# Mutating a nanobody against a Delphacidae Mss4-like protein

The target is an Mss4-like protein from Delphacidae, with the sequence: MEKEQTLNIDELKEENGKNKRKLVCSFCPSVILIAGDGLYTEIEFALPTMTKQKGSDEVVEDQLSRYWRVANMYDFHNVGFSNTVDRNGQKKYLTCAECDMGPIGFFDTETKLSYVALARVKHEQ

The starting nanobody, numbered sequentially along its chain, is: QVQLQESGGGLVQAGGSLRLSCAASGSIDSNYTMTWYRQAPGKQREWVATMTSSGSTAYASSVEGRFTLSRDNAKNTVYLQMNSLKPEDTAVYYCNLLYDYNRYWGQGTQVTVSS

The predicted pose of the binder on its target:
């Protein structure tokens, strides 16, 4: 899948690094984050492939590096935090709170920062 | 720990108005995000509107211009003013609160809009 590589970051972020457009769930109309509340960050973190039905017998991960960092969890409009942590026990996955599709990102329990993958949301004006 | 109570639902004729309330109680401060969802019989749950802790709002396109969120921080209560109601707005309305990495749900309040 080449979605991350096809993104034009300059069209999606301001010069100060903030998201220029609101983030919307790829599967429903829910707003995830309004413009200005995410900071473009490059960090290598793999996410399990998004599915409509939660759970799979096989774990397939997408290697991603382009994220919107969100410092205040209360800036999210429609995000859920999973109770299931990654294999290291230090991360929670983020999901759409309306449709439960995910993971759309991850939350670091040590730094208290959240990261929404650019490839896992729509960017709408 | 956190409990939500919706109120204000009822039966109203098309074109009318209702005001829903969602009051949060328990171990909570004013630093939360509150969301309204709705679900009609046989349909998937639908996002309606969100108000963040900073007061930022967003609305589904189906309700924008007709529904307005407001909040009373002293009462930890968020209001959804619903104007120009249509039969399509008939649903159980649920409030949801994001606080301390958890989402809490109310039990819902029925809104019925008759023609």
């Amino acid at each position: 899948m080449e979605k991350e590589q096809t993104l034009n970051i300059d069209e999606l972020k301001e010069e100060n690094g903030k998201n220029k457009r609101k983030l919307v769930c790829s599967f429903c109309p829910s707003v995830i984050l309004i413009a200005g509340d995410g900071l473009y960050t490059e960090i290598e973190f793999a996410l399990p492939t998004m599915t409509k039905q939660k759970g799979s017998d096989e774990v397939v991960e997408d290697q991603l590096s382009r994220y919107w960092r969100v410092a205040n969890m209360y800036d999210f409009h429609n995000v859920g935090f999973s109770n299931t942590v990654d294999r290291n026990g230090q991360k929670k996955y983020l999901t759409c709170a309306e449709c439960d599709m995910g993971p759309i990102g991850f939350f670091d329990t040590e730094t208290k920062l959240s990261y929404v993958a650019l490839a896992r949301v729509k960017h709408e004006q | 720990q956190v409990q939500l109570q919706e109120s204000g639902g009822g039966l109203v004729q098309a074109g009318g108005s209702l005001r829903l309330s969602c009051a949060a109680s328990g171990s909570i401060d004013s630093n939360y995000t509150m969301t309204w969802y709705r679900q009609a019989p046989g349909k998937q749950r639908e996002w309606v509107a969100t108000m963040t802790s900073s007061g930022s709002t967003a609305y589904a396109s189906s309700v924008e211009g007709r529904f307005t969120l407001s909040r009373d921080n002293a009462k930890n209560t968020v209001y959804l003013q619903m104007n120009s109601l249509k039969p399509e707005d008939t649903a159980v309305y649920y409030c949801n609160l994001l606080y301390d990495y958890n989402r809490y749900w109310g039990q819902g309040t029925q809104v019925t809009v008759s023609s």

All structures and binding outcomes here come from prediction, and none has been measured.

## S53R+S56L

In the binder's CDR2, Ser53 rests against target Tyr74 and Ser56 hydrogen-bonds to target His77. What happens when they become arginine and leucine?

Predicted binding weakens sharply, and the starting design remains the running best. The candidate has no reliable pose, so its contacts cannot explain the loss, and neither mutation can be singled out.

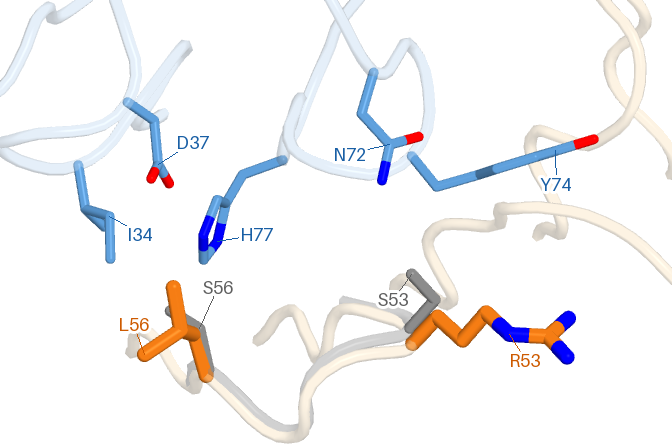
S53R+S56L laid onto the starting pose near target Tyr74 and His77, with old side chains gray, new ones orange and target residues blue. The close-ups each come from a single predicted structure, whose polar contacts are dashed; the text follows the consensus of the predictions, so the two can differ.

## N31G+Y32S

Binder Asn31, in CDR1, packs against target Tyr74, which neighboring Tyr32 only grazes. How does shrinking them to glycine and serine affect the complex?

The pair is predicted to stabilize it, and both mutations enter the running best. Gly31 makes a backbone hydrogen bond to Tyr74, while Ser32 stays marginal. Smaller residues may let the loop settle against the tyrosine, though the credit cannot be divided between them.

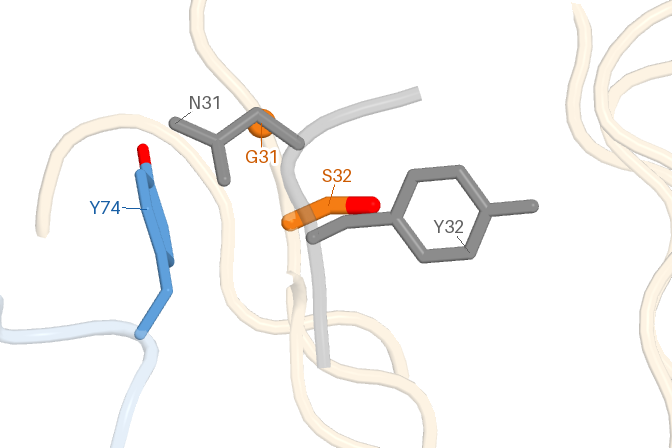
N31G+Y32S beside target Tyr74.

## S30Y

Binder Ser30, also in CDR1, hardly reaches target Tyr74. What does a tyrosine do here?

Computed binding stays about level, so Ser30 is kept. The new ring does pack against Tyr74, but a contact at the edge of the site may repay little more than the cost of holding a large side chain still.

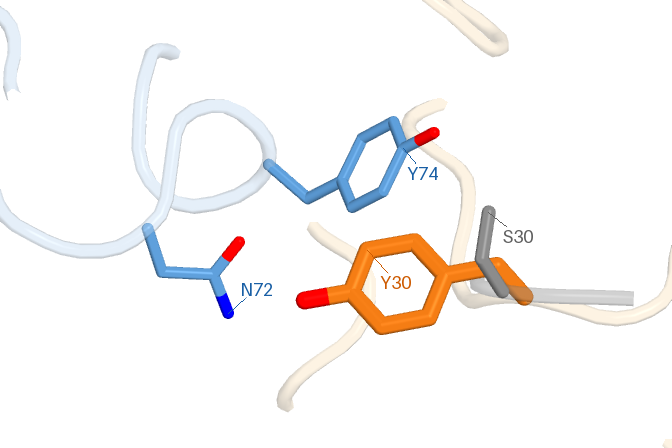
S30Y with target Asn72 and Tyr74.

## T33V

Binder Thr33, in CDR1, hydrogen-bonds to the backbone of target Tyr74. Valine has nearly the same shape, with a methyl replacing the hydroxyl. Which suits the position?

Valine is expected to enhance affinity and joins the running best. It packs against Tyr74, while binder Thr52 loses contact with target Asp75 and binder Leu98 with Tyr74. Nonpolar packing beside the aromatic residue is probably worth more than a hydrogen bond whose hydroxyl must first shed water.

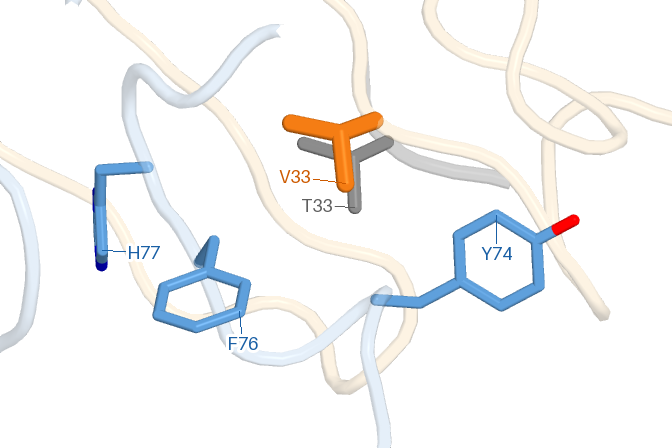
T33V among target Tyr74, Phe76 and His77.

## Y99F

Binder Tyr99, in CDR3, makes only glancing contact with target Tyr74. Does removing its hydroxyl matter?

Predicted affinity is essentially unchanged, and Tyr99 stays. Phenylalanine is just as peripheral, suggesting that the hydroxyl does little at the interface.

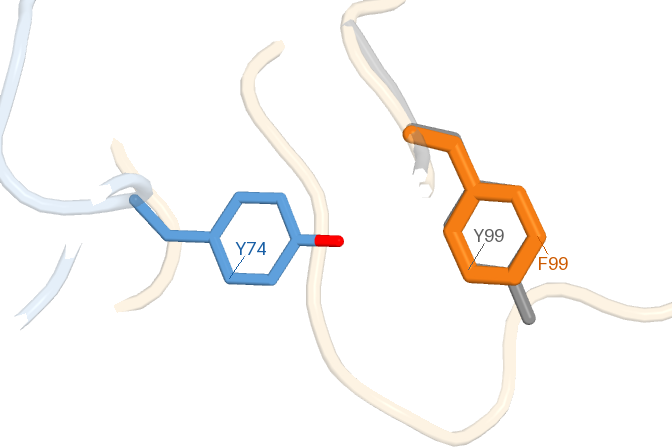
Y99F near target Tyr74.

## A58T

Binder Ala58, in CDR2, lies against target Val31 and His77. What follows from enlarging it to threonine?

The mutation is predicted to strengthen binding and is carried forward. Thr58 keeps both packing partners and adds a hydrogen bond to His77. Its methyl and hydroxyl seem well matched to a spot where a nonpolar side chain adjoins a polar ring.

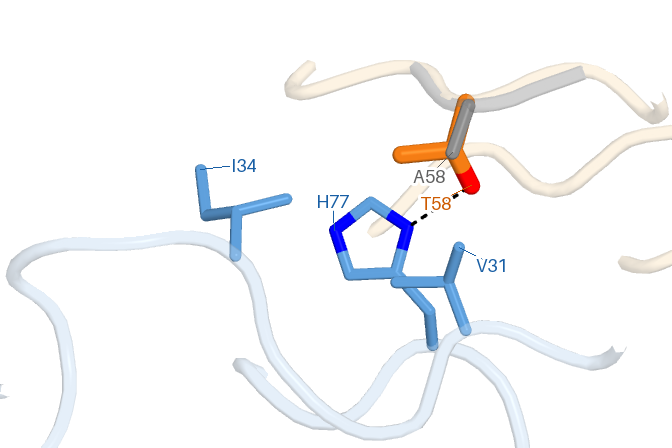
A58T with target Val31, Ile34 and His77.

## S56G

Binder Ser56 also hydrogen-bonds to target His77. How does the design fare with no side chain there?

Computed binding holds steady, and the running best keeps serine. Gly56 scarcely contacts His77, so the lost bond appears dispensable, perhaps because binder Thr50 and Thr58 already engage that residue.

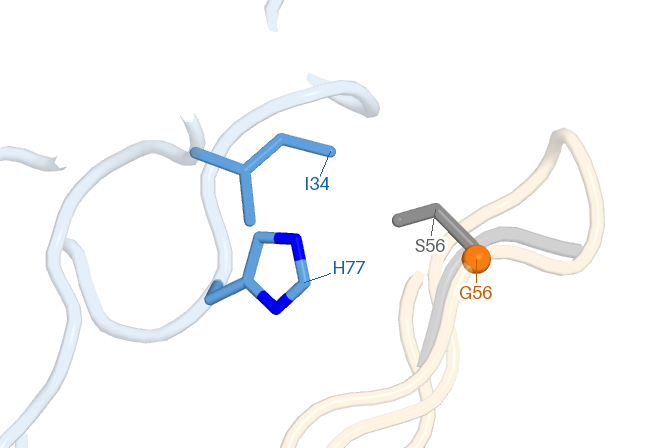
S56G near target Ile34 and His77.

## G31Y+T35S

In the binder's CDR1, Gly31 bonds through its backbone to target Tyr74, and Thr35 now just brushes target His77 and Asn78. What do tyrosine at 31 and serine at 35 bring?

Little change in affinity is expected, and neither is adopted. Tyr31 finds no lasting contact, and Ser35 remains marginal. In the binder's framework, Tyr37 gains packing with target Ala97, Arg45 a salt bridge to target Asp100, and Trp47 a hydrogen bond to Asn78. These may offset the lost backbone bond, or that bond may matter little.

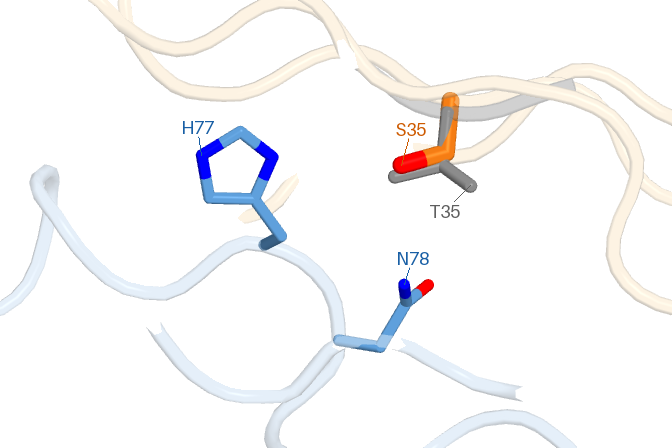
T35S beside target His77 and Asn78.

## S32R+T35I

Binder Ser32 sits at the fringe of target Tyr74, as Thr35 does at His77 and Asn78. What is the effect of the larger arginine and isoleucine?

The complex is predicted to be about as stable as before, so the running best stands. Both new residues remain on the fringe, which probably explains why their different chemistry counts for so little.

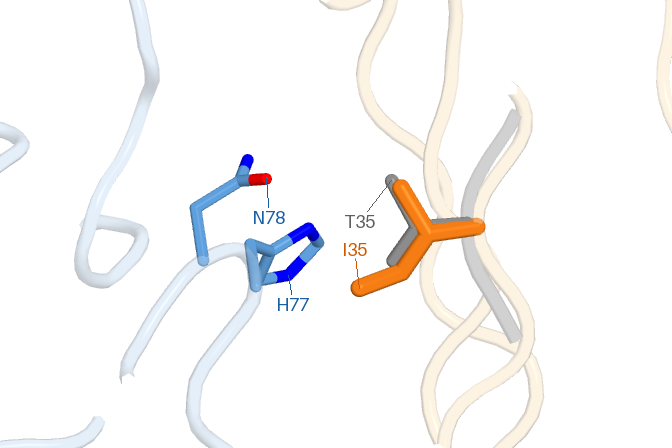
T35I next to target His77 and Asn78.

## D100E

The binder's Asp100, in CDR3, makes a backbone hydrogen bond to target Tyr74. Does lengthening it to glutamate change anything?

Computed binding barely moves, and aspartate is retained. Glu100 makes the same bond, as is plausible when the main chain supplies the contact and the charge is conserved.

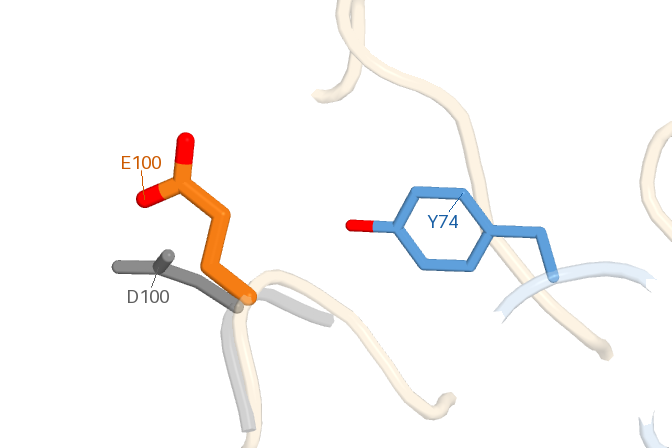
D100E beside target Tyr74.

## S56I

What if binder Ser56, with its hydrogen bond to target His77, becomes a nonpolar isoleucine?

Predicted affinity is much the same, and serine stays. Ile56 exchanges the bond for packing against target Ile34, while binder Tyr37 again reaches target Ala97 and binder Arg45 pairs with target Asp100. Since glycine is also tolerated, position 56 seems to depend on no particular contact.

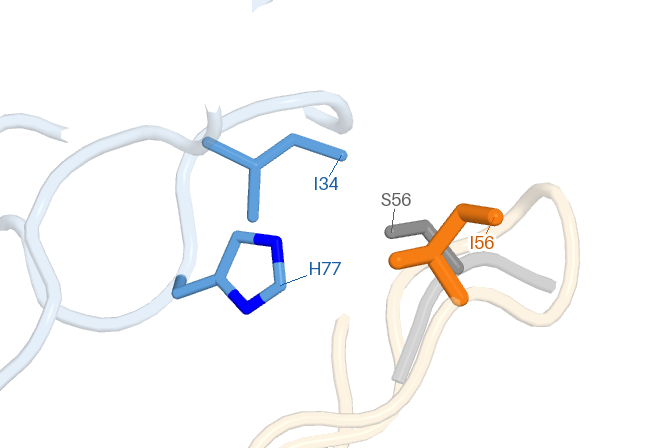
S56I with target Ile34 and His77.

## T52S+L98M

Binder Thr52, in CDR2, packs against target Asp75 and His77 in the running best, and Leu98, in CDR3, against target Met73 and Phe81. How do serine at 52 and methionine at 98 compare?

Together they leave computed binding roughly where it was, and neither is kept. Ser52 holds only Asp75, while Met98 adds Tyr74 to leucine's partners. Binder Val33 gains contact with His77, and binder Arg103 bonds to the backbone of target Ala97. Hydrogen bonds disappear from binder Gly31 to Tyr74, binder Tyr37 to target Asn78, and binder Thr50 to the His77 backbone. The gains and losses may simply cancel.

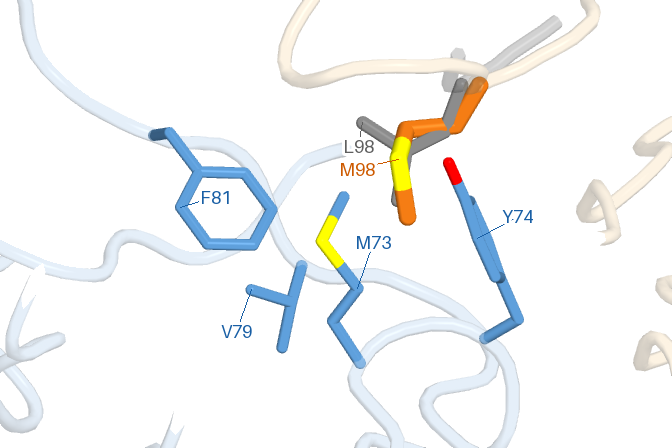
L98M among target Met73, Tyr74, Val79 and Phe81.

## S53Y+S56Y

Binder Ser53 now both packs against target Tyr74 and shares a backbone-to-backbone hydrogen bond with it, while Ser56 bonds to target His77. What happens with tyrosine at both positions?

This candidate is expected to reduce affinity and is set aside. Tyr53 keeps the packing without the bond, Tyr56 moves onto target Ile34, and binder Thr50 loses its bond to the His77 backbone. Binder Tyr37 and Arg45 gain their contacts with target Ala97 and Asp100, evidently without compensating. The rings may together displace CDR2, though neither is tested alone.

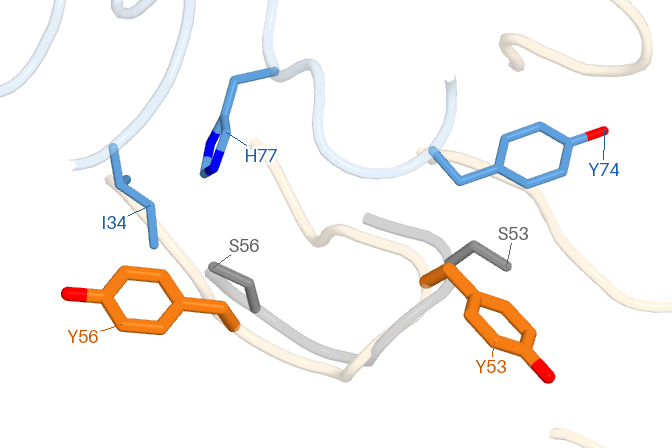
S53Y+S56Y near target Ile34, Tyr74 and His77.

## Y101R

Binder Tyr101, in CDR3, lies on target Met73, Phe81 and Phe107. How does arginine perform in its place?

Computed binding goes down, so tyrosine stays. Arg101 reaches the same residues but brings a positive charge close to target Lys112. Binder Trp47 also loses packing with target Asn78, and binder Leu98 with Met73. Charge repulsion and a poorer match to the hydrophobic patch are the likely causes.

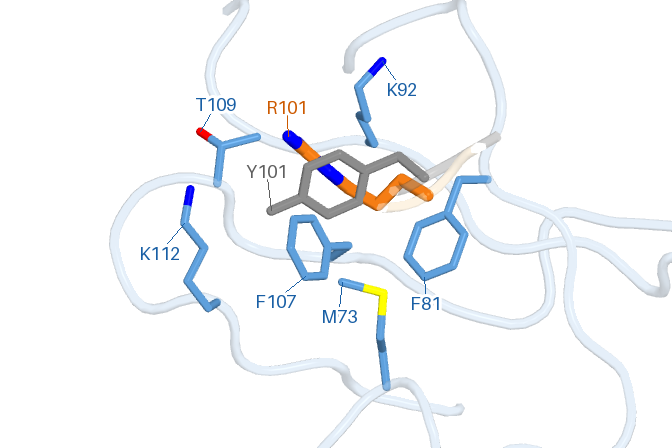
Y101R with target Met73, Phe81, Phe107 and Lys112.

## Y101F

What if binder Tyr101 instead becomes phenylalanine, over the same target Met73, Phe81 and Phe107?

No appreciable change in affinity is predicted, and the running best is unaltered. Phe101 covers the patch and also touches target Lys92, suggesting that the uncharged ring matters more than the hydroxyl. Binder Leu98 loses Met73 here too, so that loss alone is unlikely to explain the arginine result.

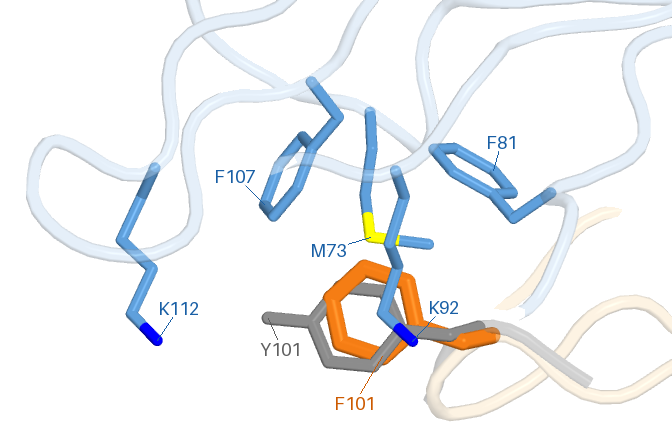
Y101F with target Met73, Phe81, Lys92 and Phe107.

## T50V

Binder Thr50, in CDR2, packs against target His77 and hydrogen-bonds to its backbone and to target Asn78. How does a threonine-to-valine swap play out here?

It is predicted to destabilize the complex severely, and Thr50 is retained. Val50 preserves the packing but none of the hydrogen bonding, probably leaving polar target groups covered and unpartnered. The His77 backbone bond also vanishes in T52S+L98M at no net cost, which points to the Asn78 bond, or the combined loss, as decisive.

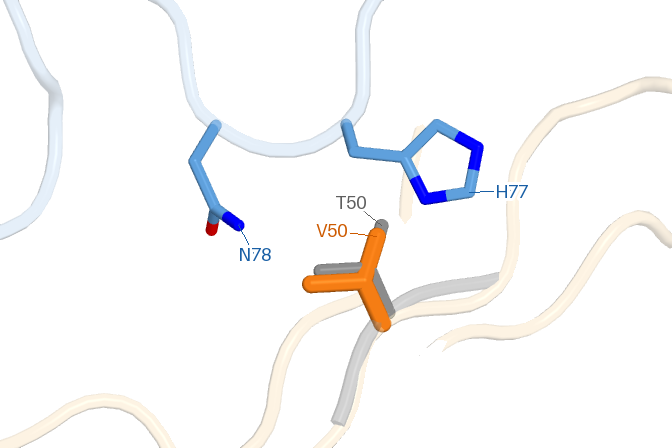
T50V beside target His77 and Asn78.

## G31F+S53M

Binder Gly31 and Ser53 both bond through their backbones to target Tyr74, and Ser53 packs against it too. What comes of phenylalanine at 31 and methionine at 53?

Expected affinity is about equal to that of the running best, which stays in place. Phe31 has no persistent contact, Met53 keeps only the packing, and binder Leu98 gains contact with Tyr74. Neither backbone bond appears essential, and position 53 can evidently accept some flexible bulk.

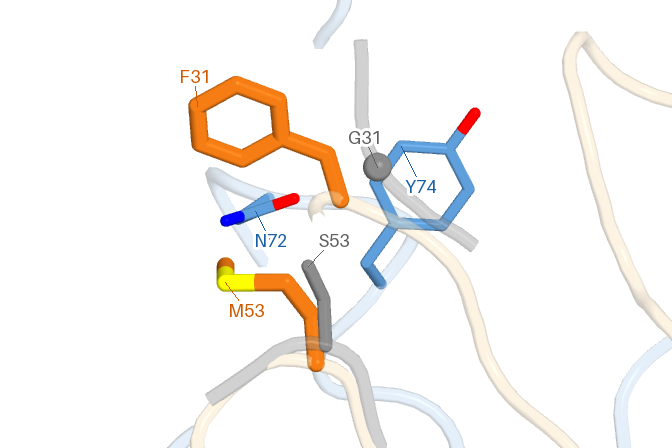
G31F+S53M near target Asn72 and Tyr74.

## T52L

Binder Thr52 sits against target Asp75 and His77. What does the larger, nonpolar leucine do there?

Leucine is predicted to weaken binding and is not carried forward. It touches the same residues, but binder Ser53 loses its packing with target Tyr74 and binder Ser56 its bond to His77, even as binder Arg45 pairs with target Asp100. Because the smaller serine is tolerated alongside L98M, crowding of CDR2 is a plausible cause.

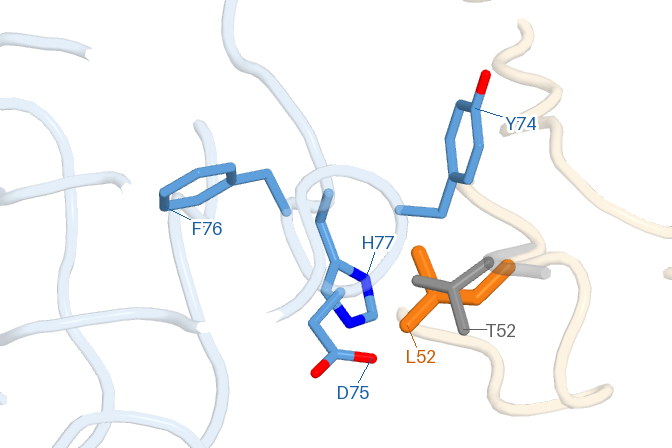
T52L among target Tyr74, Asp75, Phe76 and His77.

## V33I+T58N

Binder Val33 packs against target Tyr74, while Thr58 contacts target Val31 and hydrogen-bonds to His77. How do isoleucine at 33 and asparagine at 58 fare?

Computed binding falls steeply, and both mutations are dropped. With no dependable pose, there are no contacts to explain why. Isoleucine might overfill its space, or asparagine might suit Val31 poorly, but the candidate cannot separate these possibilities.

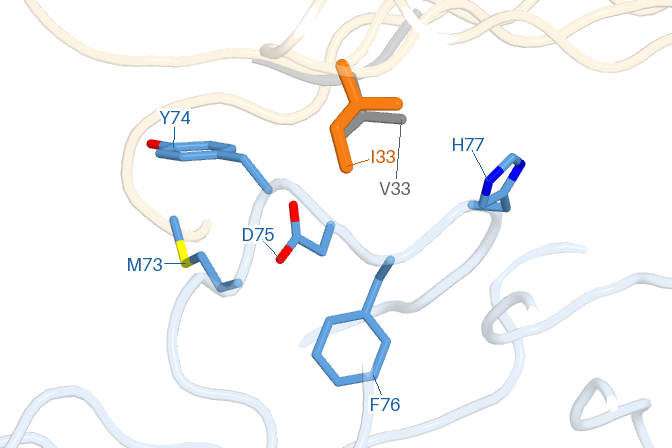
V33I with target Met73, Tyr74, Asp75, Phe76 and His77.

## The resulting design

The best design overall carries N31G+Y32S+T33V+A58T. It has a confidently modelled interface and is predicted to bind far more strongly than the starting nanobody.

Its sequence is: QVQLQESGGGLVQAGGSLRLSCAASGSIDSGSVMTWYRQAPGKQREWVATMTSSGSTTYASSVEGRFTLSRDNAKNTVYLQMNSLKPEDTAVYYCNLLYDYNRYWGQGTQVTVSS

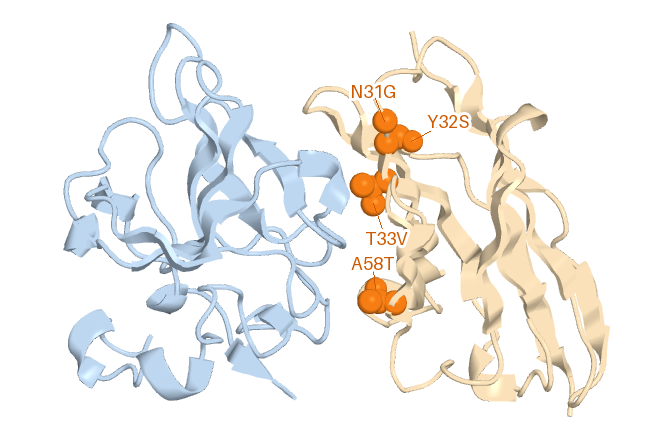
The final complex, with the target pale blue, the binder pale orange and side chains that differ from the start shown as orange spheres.

## What this target wants from a binder

The predictions favor a close fit along the target stretch from Met73 to Asn78. Helical Tyr74 suits a compact nonpolar valine at binder position 33, and the small pair Gly31 and Ser32 does better than the original residues. The loop residues His77 and Asn78 call for polar partners, above all the hydroxyl of binder Thr50, supported by Thr58 between target His77 and Val31. The same threonine-to-valine swap thus raises predicted affinity at 33 and greatly lowers it at 50.

The hydrophobic patch of target Met73, Phe81 and Phe107 favors an uncharged aromatic at binder 101, with leucine or possibly methionine at 98. Binder Tyr37 and Trp47 engage target Asn78 and Glu98, and binder Arg103 meets target Val79 and Ala97, but these positions are never mutated, so their preferences are untested. Binder positions 30, 35, 56, 99 and 100 accept some variation without predicted gain.

The predictions argue against removing the hydroxyl at binder 50, adding bulk at 52, placing positive charge at 101 near target Lys112, enlarging 53 and 56 together, and combining isoleucine at 33 with asparagine at 58.